# A minibinder against a plant heme peroxidase family protein

The target is annotated as a plant heme peroxidase family profile domain-containing protein, and the sequence here may be one domain of it. Its site combines helices and loops.

Target sequence: MSVGGAGGDAGERYPPITIEAWARHGDAERIGAVGEALAVEAEQVRERLRFLNDDLAFVLRVLALTPGRRFVEQLLALSPQARHTRASDPRLLASLIAEAQSLDDALYVLRHAESDEHHLLRACLFHELLLRGADPGRLLHRATRRPDLLPFTWSPLAWLPARLSEMETELGAWLPSRGYRNSASGSVPAMMSPAPVDVAARRAAARHRVREATPAHLIELIGGPPADGRWGDHEVRVFETDEPVVPGDLPGVVTTLPMDCLRGLGGQDRFEGEMCTLDTVWLTLFMTASAGGFGTSGVHGAFGRLSAWRSLAGLCGADPTASAAEVEKLARACTWYRFEADAEWFHNDLADYGIVALSPDGRRVAVLAATTTD

Starting minibinder, 66 residues: MKELKKLVLKAIIEIVEEKGAAPLGKPADKILEVILSDDDSEENEEKILEFIEFLKEKGFEKYLKN

Predicted starting complex, target first:
């Protein structure tokens, strides 16, 4: 006879299909009660917390993704009780609320998420709604009703403008759509018109000499998106050239750079790329951070936005004190190139890329290479 | 007094929209409490005027035009 089996744990575990059925029938309070019981049990039981965390995460996910005021009310009641578990990631919850709830119900969360544990949820939700096209005046009006809730002055998100820049306006189609149980990753934009580079010929004709100038803080700043997205590997390098590089020469110059990601690339191996817009670069950085790599999750919309802006600032060589507007202005003056290569460093899996920024004076070449692994 | 509150609140919103909240820092947190209160005392008026000078020192005078 199993003593520790069904009799000992008396079936307070509800299968996902049951919880989903309650959601479809509008029974937010029953789902909330299950979540509360799970949160209480998780606090009392120190053994086997993984099952409790998974169950609680599923309840929170269903509450966030099911449209309706009653569901967000149950979510707000439950999330502080789950604060000690990994089930209650405010970055994820904000993304789910912004995806699934009406604007009015999401604004209700901004106004009524009053506990200390909700500070980050509100900050993240603000940016998630902004990224989805919400009017910044309307969002800020909600935030200024409670000065202690103004998300910008007490978090790293305070650096971000409370208005989308021109390059940020096309995000809606790229933000992932999630169901109760699916966790499909987003993807980075594919190259539109890749052009092959004759590596042997360009290396033979190379005239530029480069000096590496990669301070440690730029590695962390520029590499933020693949690190935040838990991509398998990335490389950040910054070079200064002895002579200005004209934009037409940039693809060839890249093939000569002493980078680990290009080690072993032979003259006959595939290297292709395209000049790209700043909008494509920003979107690539944003998706890298927010959606994550293969088999992982990223940092979602709010921190993905921050990660992308910080990486862009490093790539274009912006002053550390620059505002987002100053970063964008400098970045628009840069030349942008994106490449892929058949080198062993790249896993040749779902997504690999190199992003290159050439400074306006042609003397600075910054590179971010990223590859995702399982 | 209400005119000053409206001027400063509008400036804060425009700065946050354009440059984020970081350049304003903790002084903005403190002044928002004053602006959003019903307390129109002379002491609070002085705090608002000091914040206006803070904005000018930060180079944000253009946001004070209305």
């Amino acid at each position: 006879m199993s003593v520790g089996g069904a009799g000992g744990d008396a079936g307070e575990r509800y299968p996902p299909i049951t919880i989903e059925a309650w959601a479809r029938h509008g029974d937010a309070e029953r789902i909330g009660a299950v979540g509360e019981a799970l949160a209480v049990e998780a606090e009392q039981v120190r053994e086997r917390l993984r099952f409790l965390n998974d169950d609680l995460a599923f309840v929170l996910r269903v509450l966030a993704l099911t449209p309706g005021r009653r569901f967000v009310e149950q979510l707000l009641a439950l999330s502080p009780q789950a604060r000690h578990t990994r089930a209650s990631d405010p970055r994820l919850l904000a993304s789910l609320i912004a995806e699934a709830q009406s604007l009015d119900d999401a604004l209700y969360v901004l106004r009524h998420a009053e506990s200390d544990e909700h500070h980050l949820l509100r900050a993240c939700l603000f940016h998630e709604l902004l990224l989805r096209g919400a009017d910044p005046g309307r969002l800020l009006h909600r935030a200024t009703r409670r000065p202690d809730l103004l998300p910008f002055t007490w978090s790293p998100l305070a650096w971000l403008p409370a208005r989308l820049s021109e390059m940020e306006t096309e995000l809606g189609a790229w933000l992932p759509s999630r169901g109760y149980r699916n966790s499909a990753s987003g993807s980075v934009p594919a190259m539109m018109s890749p052009a092959p580079v004759d590596v042997a010929a360009r290396r033979a004709a190379a005239r530029h000499r480069v000096r590496e100038a990669t301070p440690a803080h730029l590695i962390e700043l520029i590499g933020g998106p693949p690190a935040d997205g838990r991509w398998g590997d990335h490389e950040v390098r910054v070079f200064e050239t002895d002579e200005p590089v004209v934009p037409g020469d940039l693809p060839g110059v890249v093939t000569t750079l002493p980078m680990d990601c290009l080690r072993g690339l032979g003259g006959q191996d595939r290297f292709e790329g395209e000049m790209c817009t700043l909008d494509t670069v920003w979107l690539t950085l944003f998706m890298t951070a927010s959606a994550g790599g293969f088999g992982t999750s990223g940092v979602h919309g709010a921190f993905g936005r921050l990660s992308a802006w910080r990486s862009l600032a490093g790539l274009c060589g912006a002053d550390p004190t620059a505002s987002a507007a100053e970063v964008e202005k400098l970045a628009r003056a840069c030349t942008w190139y994106r490449f892929e290569a058949d080198a062993e460093w790249f896993h040749n899996d779902l997504a690999d890329y190199g992003i290159v920024a050439l400074s306006p004076d042609g003397r600075r070449v910054a590179v971010l290479a990223a590859t995702t692994t399982d | 007094m209400k005119e000053l509150k409206k001027l400063v609140l509008k400036a804060i919103i425009e700065i946050v929209e354009e440059k984020g909240a970081a350049p304003l820092g903790k002084p903005a947190d403190k002044i928002l409490e004053v602006i959003l209160s019903d307390d129109d005392s002379e002491e609070n008026e002085e705090k608002i005027l000091e914040f206006i000078e803070f904005l000018k020192e930060k180079g944000f005078e253009k946001y004070l035009k209305n």

The target's helices contribute Pro136, Gly137, Leu140, His141, Thr144, Arg145, Pro147, Ala158 and Trp159 to the site. Its loops supply Phe152, Thr153 and Leu160 through Arg163. All structures and binding effects here are a prediction model's plausible guesses, not measurements.

## The binder's helices and the surface around target Leu140

Round 1 introduces p.Glu17Met/p.Lys19His/p.Leu36His, which is predicted to stabilize the complex. The starting binder cannot be placed reliably on the target, but this variant can. Binder Met17, in helix 1, lies against target Pro136, Leu140 and Arg163, while nearby binder His19 only grazes target Trp159. In helix 2, binder His36 hydrogen-bonds to the backbone of target Thr144 and rests against that residue and Arg145. Methionine plausibly suits its largely nonpolar patch better than glutamate does, although no substitution is tested alone. This variant becomes the parent sequence.

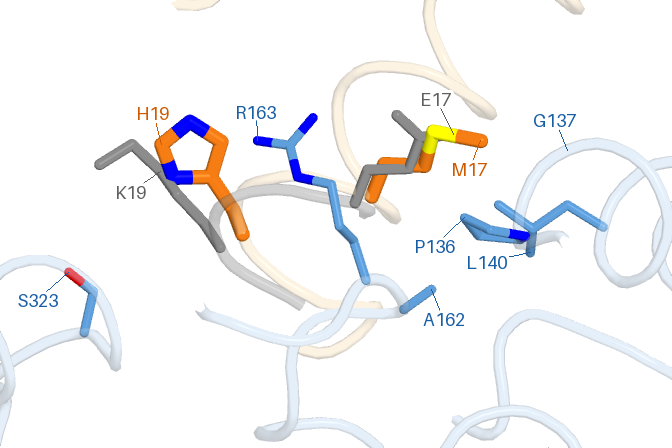
Binder p.Glu17Met/p.Lys19His near target Pro136, Leu140 and Arg163, with old side chains gray, new ones orange and target residues blue. Each close-up shows one of several predicted models, with close polar atoms joined by dashes; the text follows the consensus of the predictions, so the two can differ.

In round 2, following p.Met17Trp, predicted binding is sharply reduced. The parent's methionine fits against target Pro136, Leu140 and Arg163, whereas the variant has no dependable placement. The rigid indole is probably too bulky for a space that accepts a flexible chain. The parent sequence stands.

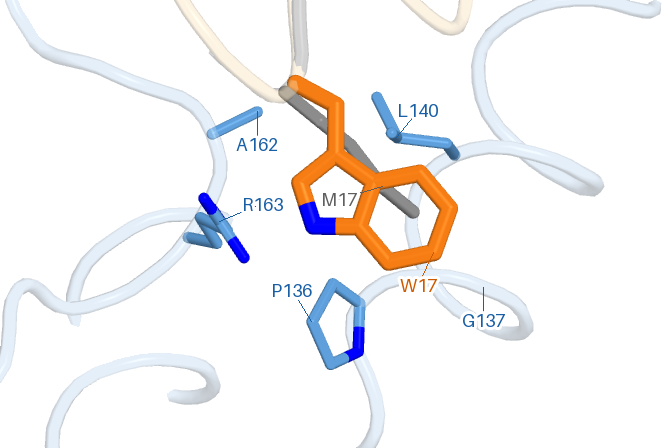
Binder p.Met17Trp with target Pro136, Leu140 and Arg163.

Round 3's p.Gly20Phe severely compromises predicted affinity. Binder Gly20, in the loop after helix 1, skims target Ala158, Trp159, Leu160 and Pro161. With phenylalanine there, no convincing complex emerges. The turn may lack room for a ring or need backbone angles that favor glycine, and Gly20 stays.

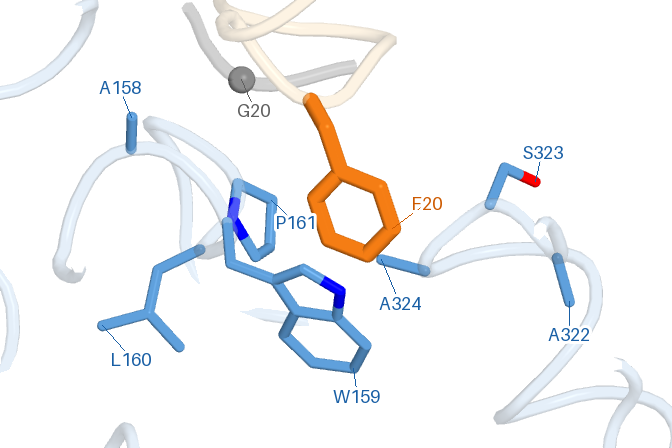
Binder p.Gly20Phe beside target Ala158, Trp159, Leu160 and Pro161.

Given p.Leu9Arg/p.Met17Phe/p.Ala22Lys in round 4, the model expects greatly diminished binding. In the parent, helix 1 residue Leu9 brushes target Thr144, and loop residue Ala22 sits against target Ala158, their backbones hydrogen-bonded. The variant's position is uncertain, and it is dropped. An aromatic ring at binder position 17 echoes round 2, but either new positive charge could also be responsible.

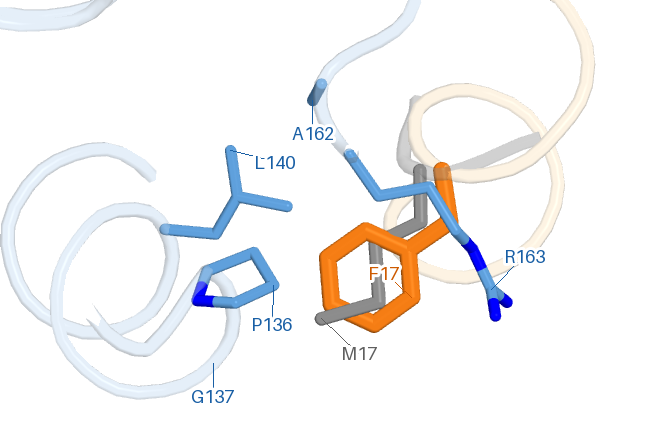
Binder p.Met17Phe with target Pro136, Leu140 and Arg163.

The p.Met17Lys/p.Lys26Glu/p.His36Leu variant of round 5 loses much of its predicted affinity. It has no reliable docking arrangement and is set aside. Lysine would bring a charge beside target Leu140, and leucine cannot make a side-chain hydrogen bond to target Thr144. Binder Lys26, in helix 2, has no lasting target contact in the parent, so the other two substitutions seem likelier causes.

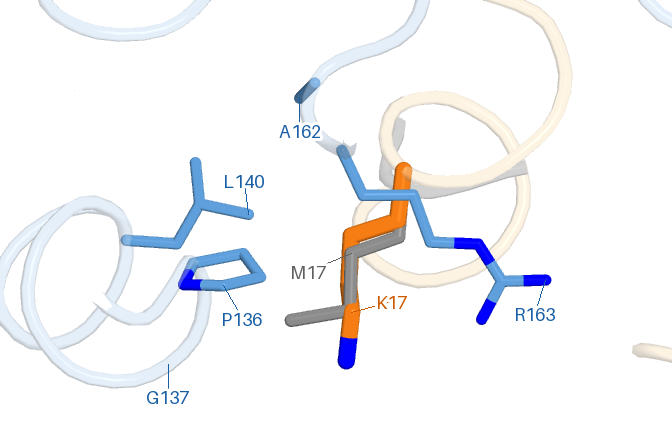
Binder p.Met17Lys facing target Pro136, Leu140 and Arg163.

## The binder's loop, its flank and target Ala158 to Arg163

Round 6 makes p.Leu9Tyr/p.Val16Ala/p.Glu18Ser, which strongly destabilizes the modelled complex. In the parent's helix 1, Val16 shares a backbone hydrogen bond with target Ala162, Glu18 lightly meets target Pro161 and Arg163, and Leu9 just reaches target Thr144. Alanine could make the same backbone bond, so these contacts do not readily explain why the variant cannot be placed. None of the substitutions is kept.

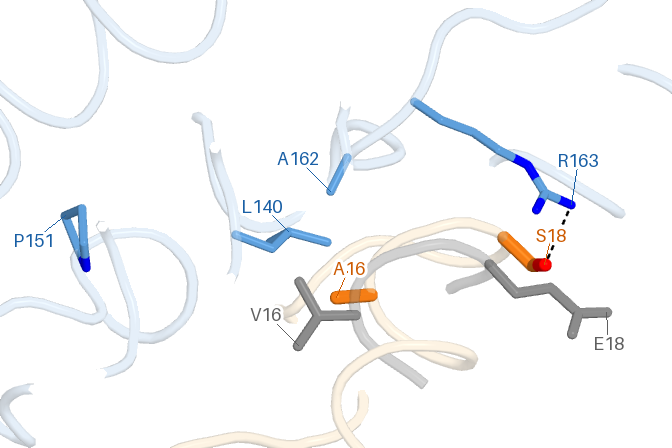
Binder p.Val16Ala/p.Glu18Ser with target Leu140, Pro151, Ala162 and Arg163.

Following p.Glu18Lys/p.Ala21Phe in round 7, computed binding is greatly reduced. The parent's loop residue Ala21 tucks against target Ala158, with a hydrogen bond between their backbones, while the variant finds no settled position. Phenylalanine may crowd this close approach, and lysine may repel target Arg163. The effects cannot be separated, and the parent sequence is retained.

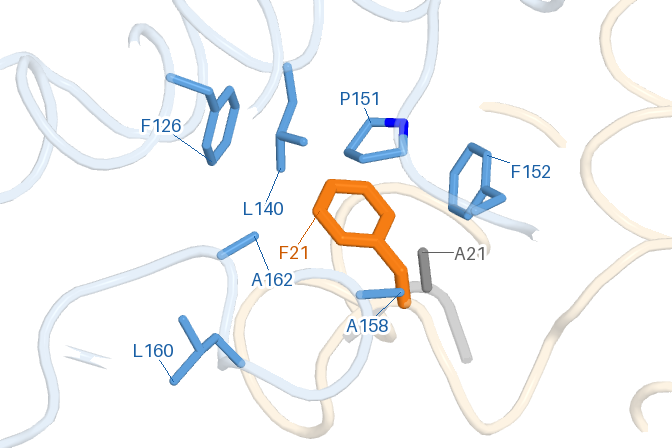
Binder p.Ala21Phe among target Pro151, Phe152, Ala158 and Leu160.

In round 8, p.Glu18Asp/p.Ala22Gln boosts predicted affinity. Binder Asp18 forms a salt bridge with target Arg163, which glutamate only brushed, perhaps because the shorter chain positions the charge better. Binder Gln22 preserves alanine's backbone bond and contact with target Ala158 and also reaches target Trp159. Either could account for the gain, and both enter the parent sequence.

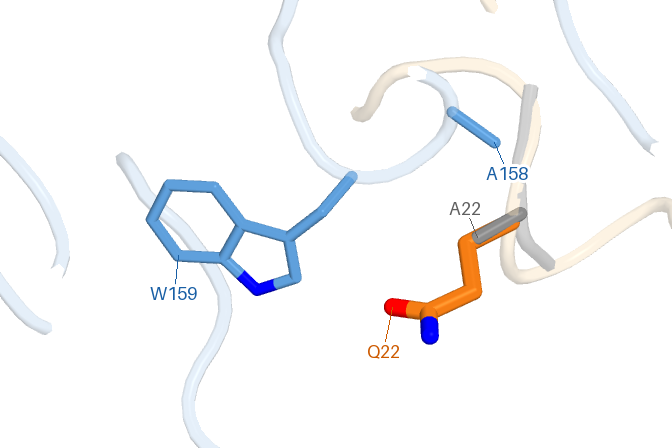
Binder p.Ala22Gln beside target Ala158 and Trp159.

Given p.Met17Asp in round 9, the model expects far weaker binding. The parent's Met17 covers target Pro136, Leu140 and Arg163 and now also shares a backbone hydrogen bond with that arginine. Aspartate leaves no trustworthy complex and is discarded. Despite the nearby positive charge, this position appears to need nonpolar contact, which a short carboxylate side chain supplies poorly.

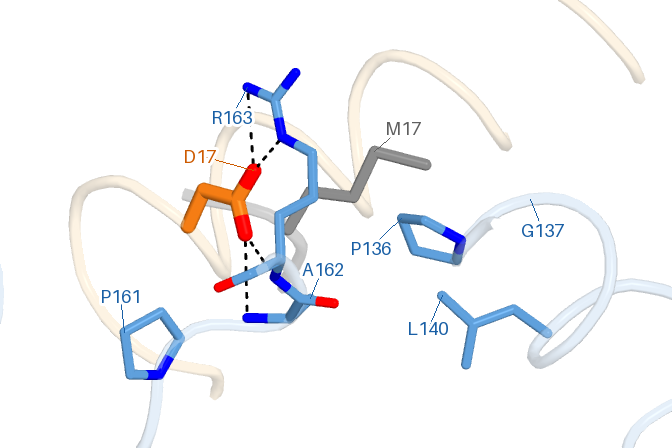
Binder p.Met17Asp with target Pro136, Leu140, Ala162 and Arg163.

Round 10's p.Ala21Arg variant suffers a large loss of predicted affinity. In the parent, Ala21 touches target Phe152 and bonds to the backbone of target Ala158. With arginine, the binder's placement becomes unreliable, so alanine stays. This single substitution suggests that there is little room here, a reading consistent with round 7.

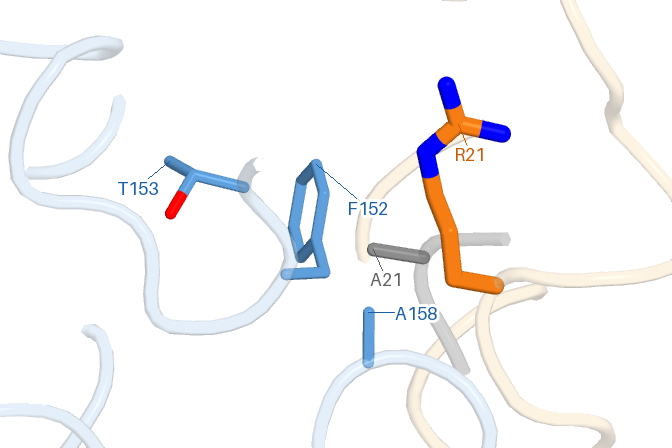
Binder p.Ala21Arg near target Phe152, Thr153 and Ala158.

## Target Pro147 to Thr153 and the binder's periphery

Round 11 introduces p.Leu9Met/p.Leu32Ser, which is predicted to destabilize the complex. Like the leucines they replace, binder Met9 contacts target Thr144 and binder Ser32, in helix 2, contacts target Pro147. Elsewhere, binder Ala21 gains contact with target Thr153, but binder Glu33 and His36 lose their hold on target Pro147 and Arg145, respectively. A small polar serine may seat helix 2 less well, though the methionine could contribute. Both leucines are retained.

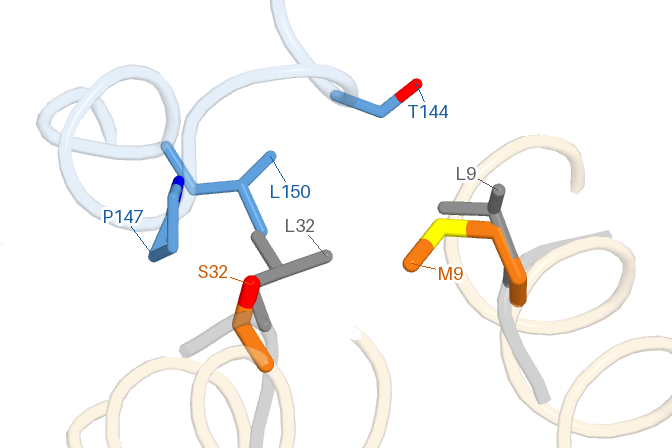
Binder p.Leu9Met/p.Leu32Ser with target Thr144, Pro147 and Leu150.

Following p.Asp29Val in round 12, predicted binding is enhanced. Binder Asp29, in helix 2, makes only glancing contact with target Pro147 and Thr153, whereas valine nestles against target Phe152. A nonpolar group is probably a better neighbor for that ring than a carboxylate. The gain comes even though binder Ile13 and His36 lose packing against target Thr144, and Val29 joins the parent sequence.

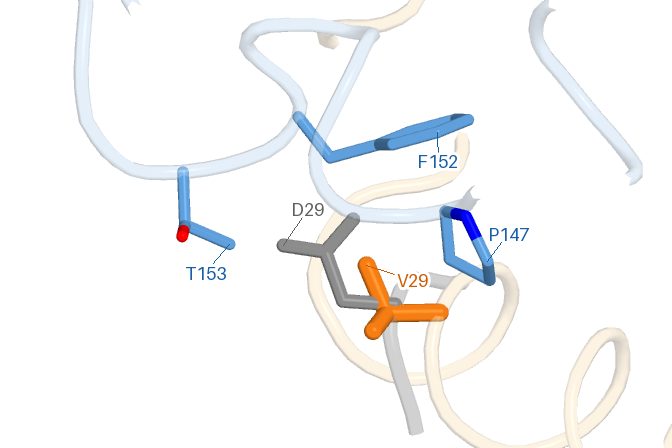
Binder p.Asp29Val with target Pro147, Phe152 and Thr153.

In round 13, p.Lys26Gln/p.Lys30Glu raises computed affinity. Both positions lie in binder helix 2. Gln26 settles against target Thr153, which lysine hardly reached, while position 30 has no persistent target contact before or after. Binder Leu24 also picks up target Phe152, and binder His36 regains its packing against target Thr144. Neutral glutamine may sit more comfortably at the interface, but an indirect effect of the charge reversal cannot be excluded. Both substitutions are carried forward.

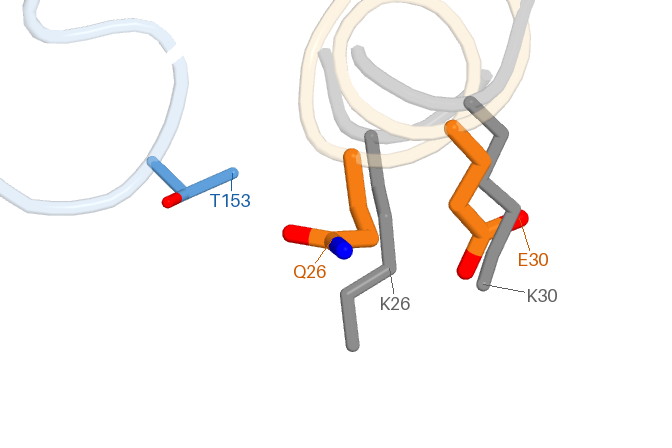
Binder p.Lys26Gln/p.Lys30Glu with target Thr153.

Given p.Lys6Glu/p.Glu46Gln/p.Glu57Ala in round 14, the model expects essentially unaltered binding. Binder position 6 lies in helix 1, and positions 46 and 57 in helix 3. None engages the target consistently with either side chain, which likely explains the tolerance. The parent sequence is kept.

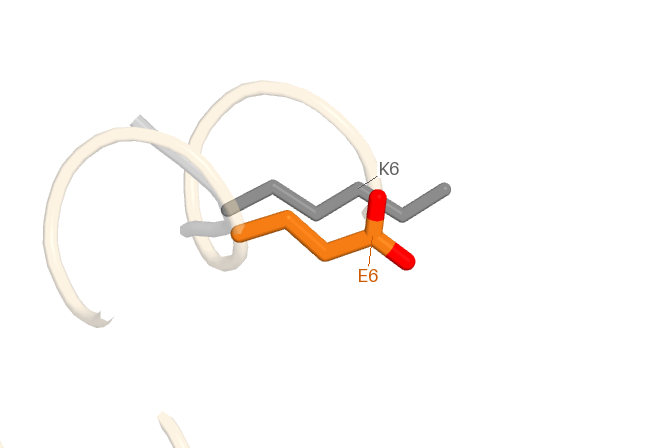
Binder p.Lys6Glu, with no target residue close enough to draw.

## The whole interface

The best design is that of round 13, carrying p.Glu17Met/p.Glu18Asp/p.Lys19His/p.Ala22Gln/p.Lys26Gln/p.Asp29Val/p.Lys30Glu/p.Leu36His. It is predicted to bind far better than the starting binder, and its interface is modelled with confidence.

Final sequence: MKELKKLVLKAIIEIVMDHGAQPLGQPAVEILEVIHSDDDSEENEEKILEFIEFLKEKGFEKYLKN

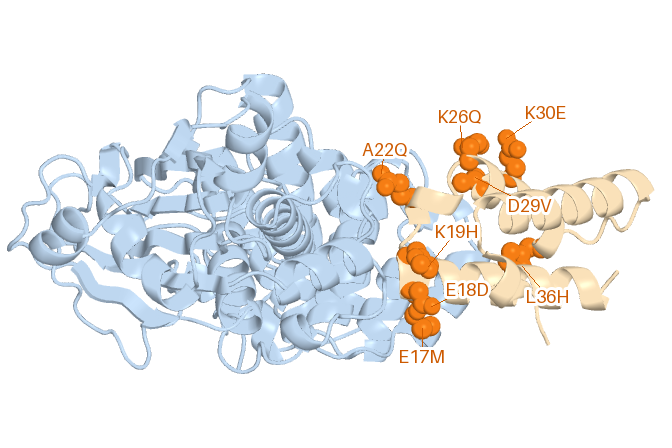
The final complex, with the target pale blue, the binder pale orange and side chains that differ from the start as orange spheres.

The predictions favor a flexible nonpolar side chain at binder position 17, where methionine meets target Pro136, Leu140 and Arg163, with a short acid at 18 to pair with that arginine. Binder Leu9, Ile13 and Val16 extend the nonpolar face along target Leu140, His141 and Thr144. In the binder's loop, they favor small Gly20 and Ala21 and leave room for glutamine at 22, with the backbones of 21 and 22 bonding to target Ala158.

Target Phe152 is best served in these models by nonpolar neighbors, here binder Ala21, Leu24, Ala28, Val29 and Leu32. Polar binder residues flank this cluster, Gln26 at target Thr153 and His36 at the backbone of target Thr144, though neither is tested alone. The predictions argue against aromatic or charged residues at binder position 17, bulk at 20 or 21, aspartate at 29 and, less certainly, a small polar residue at 32.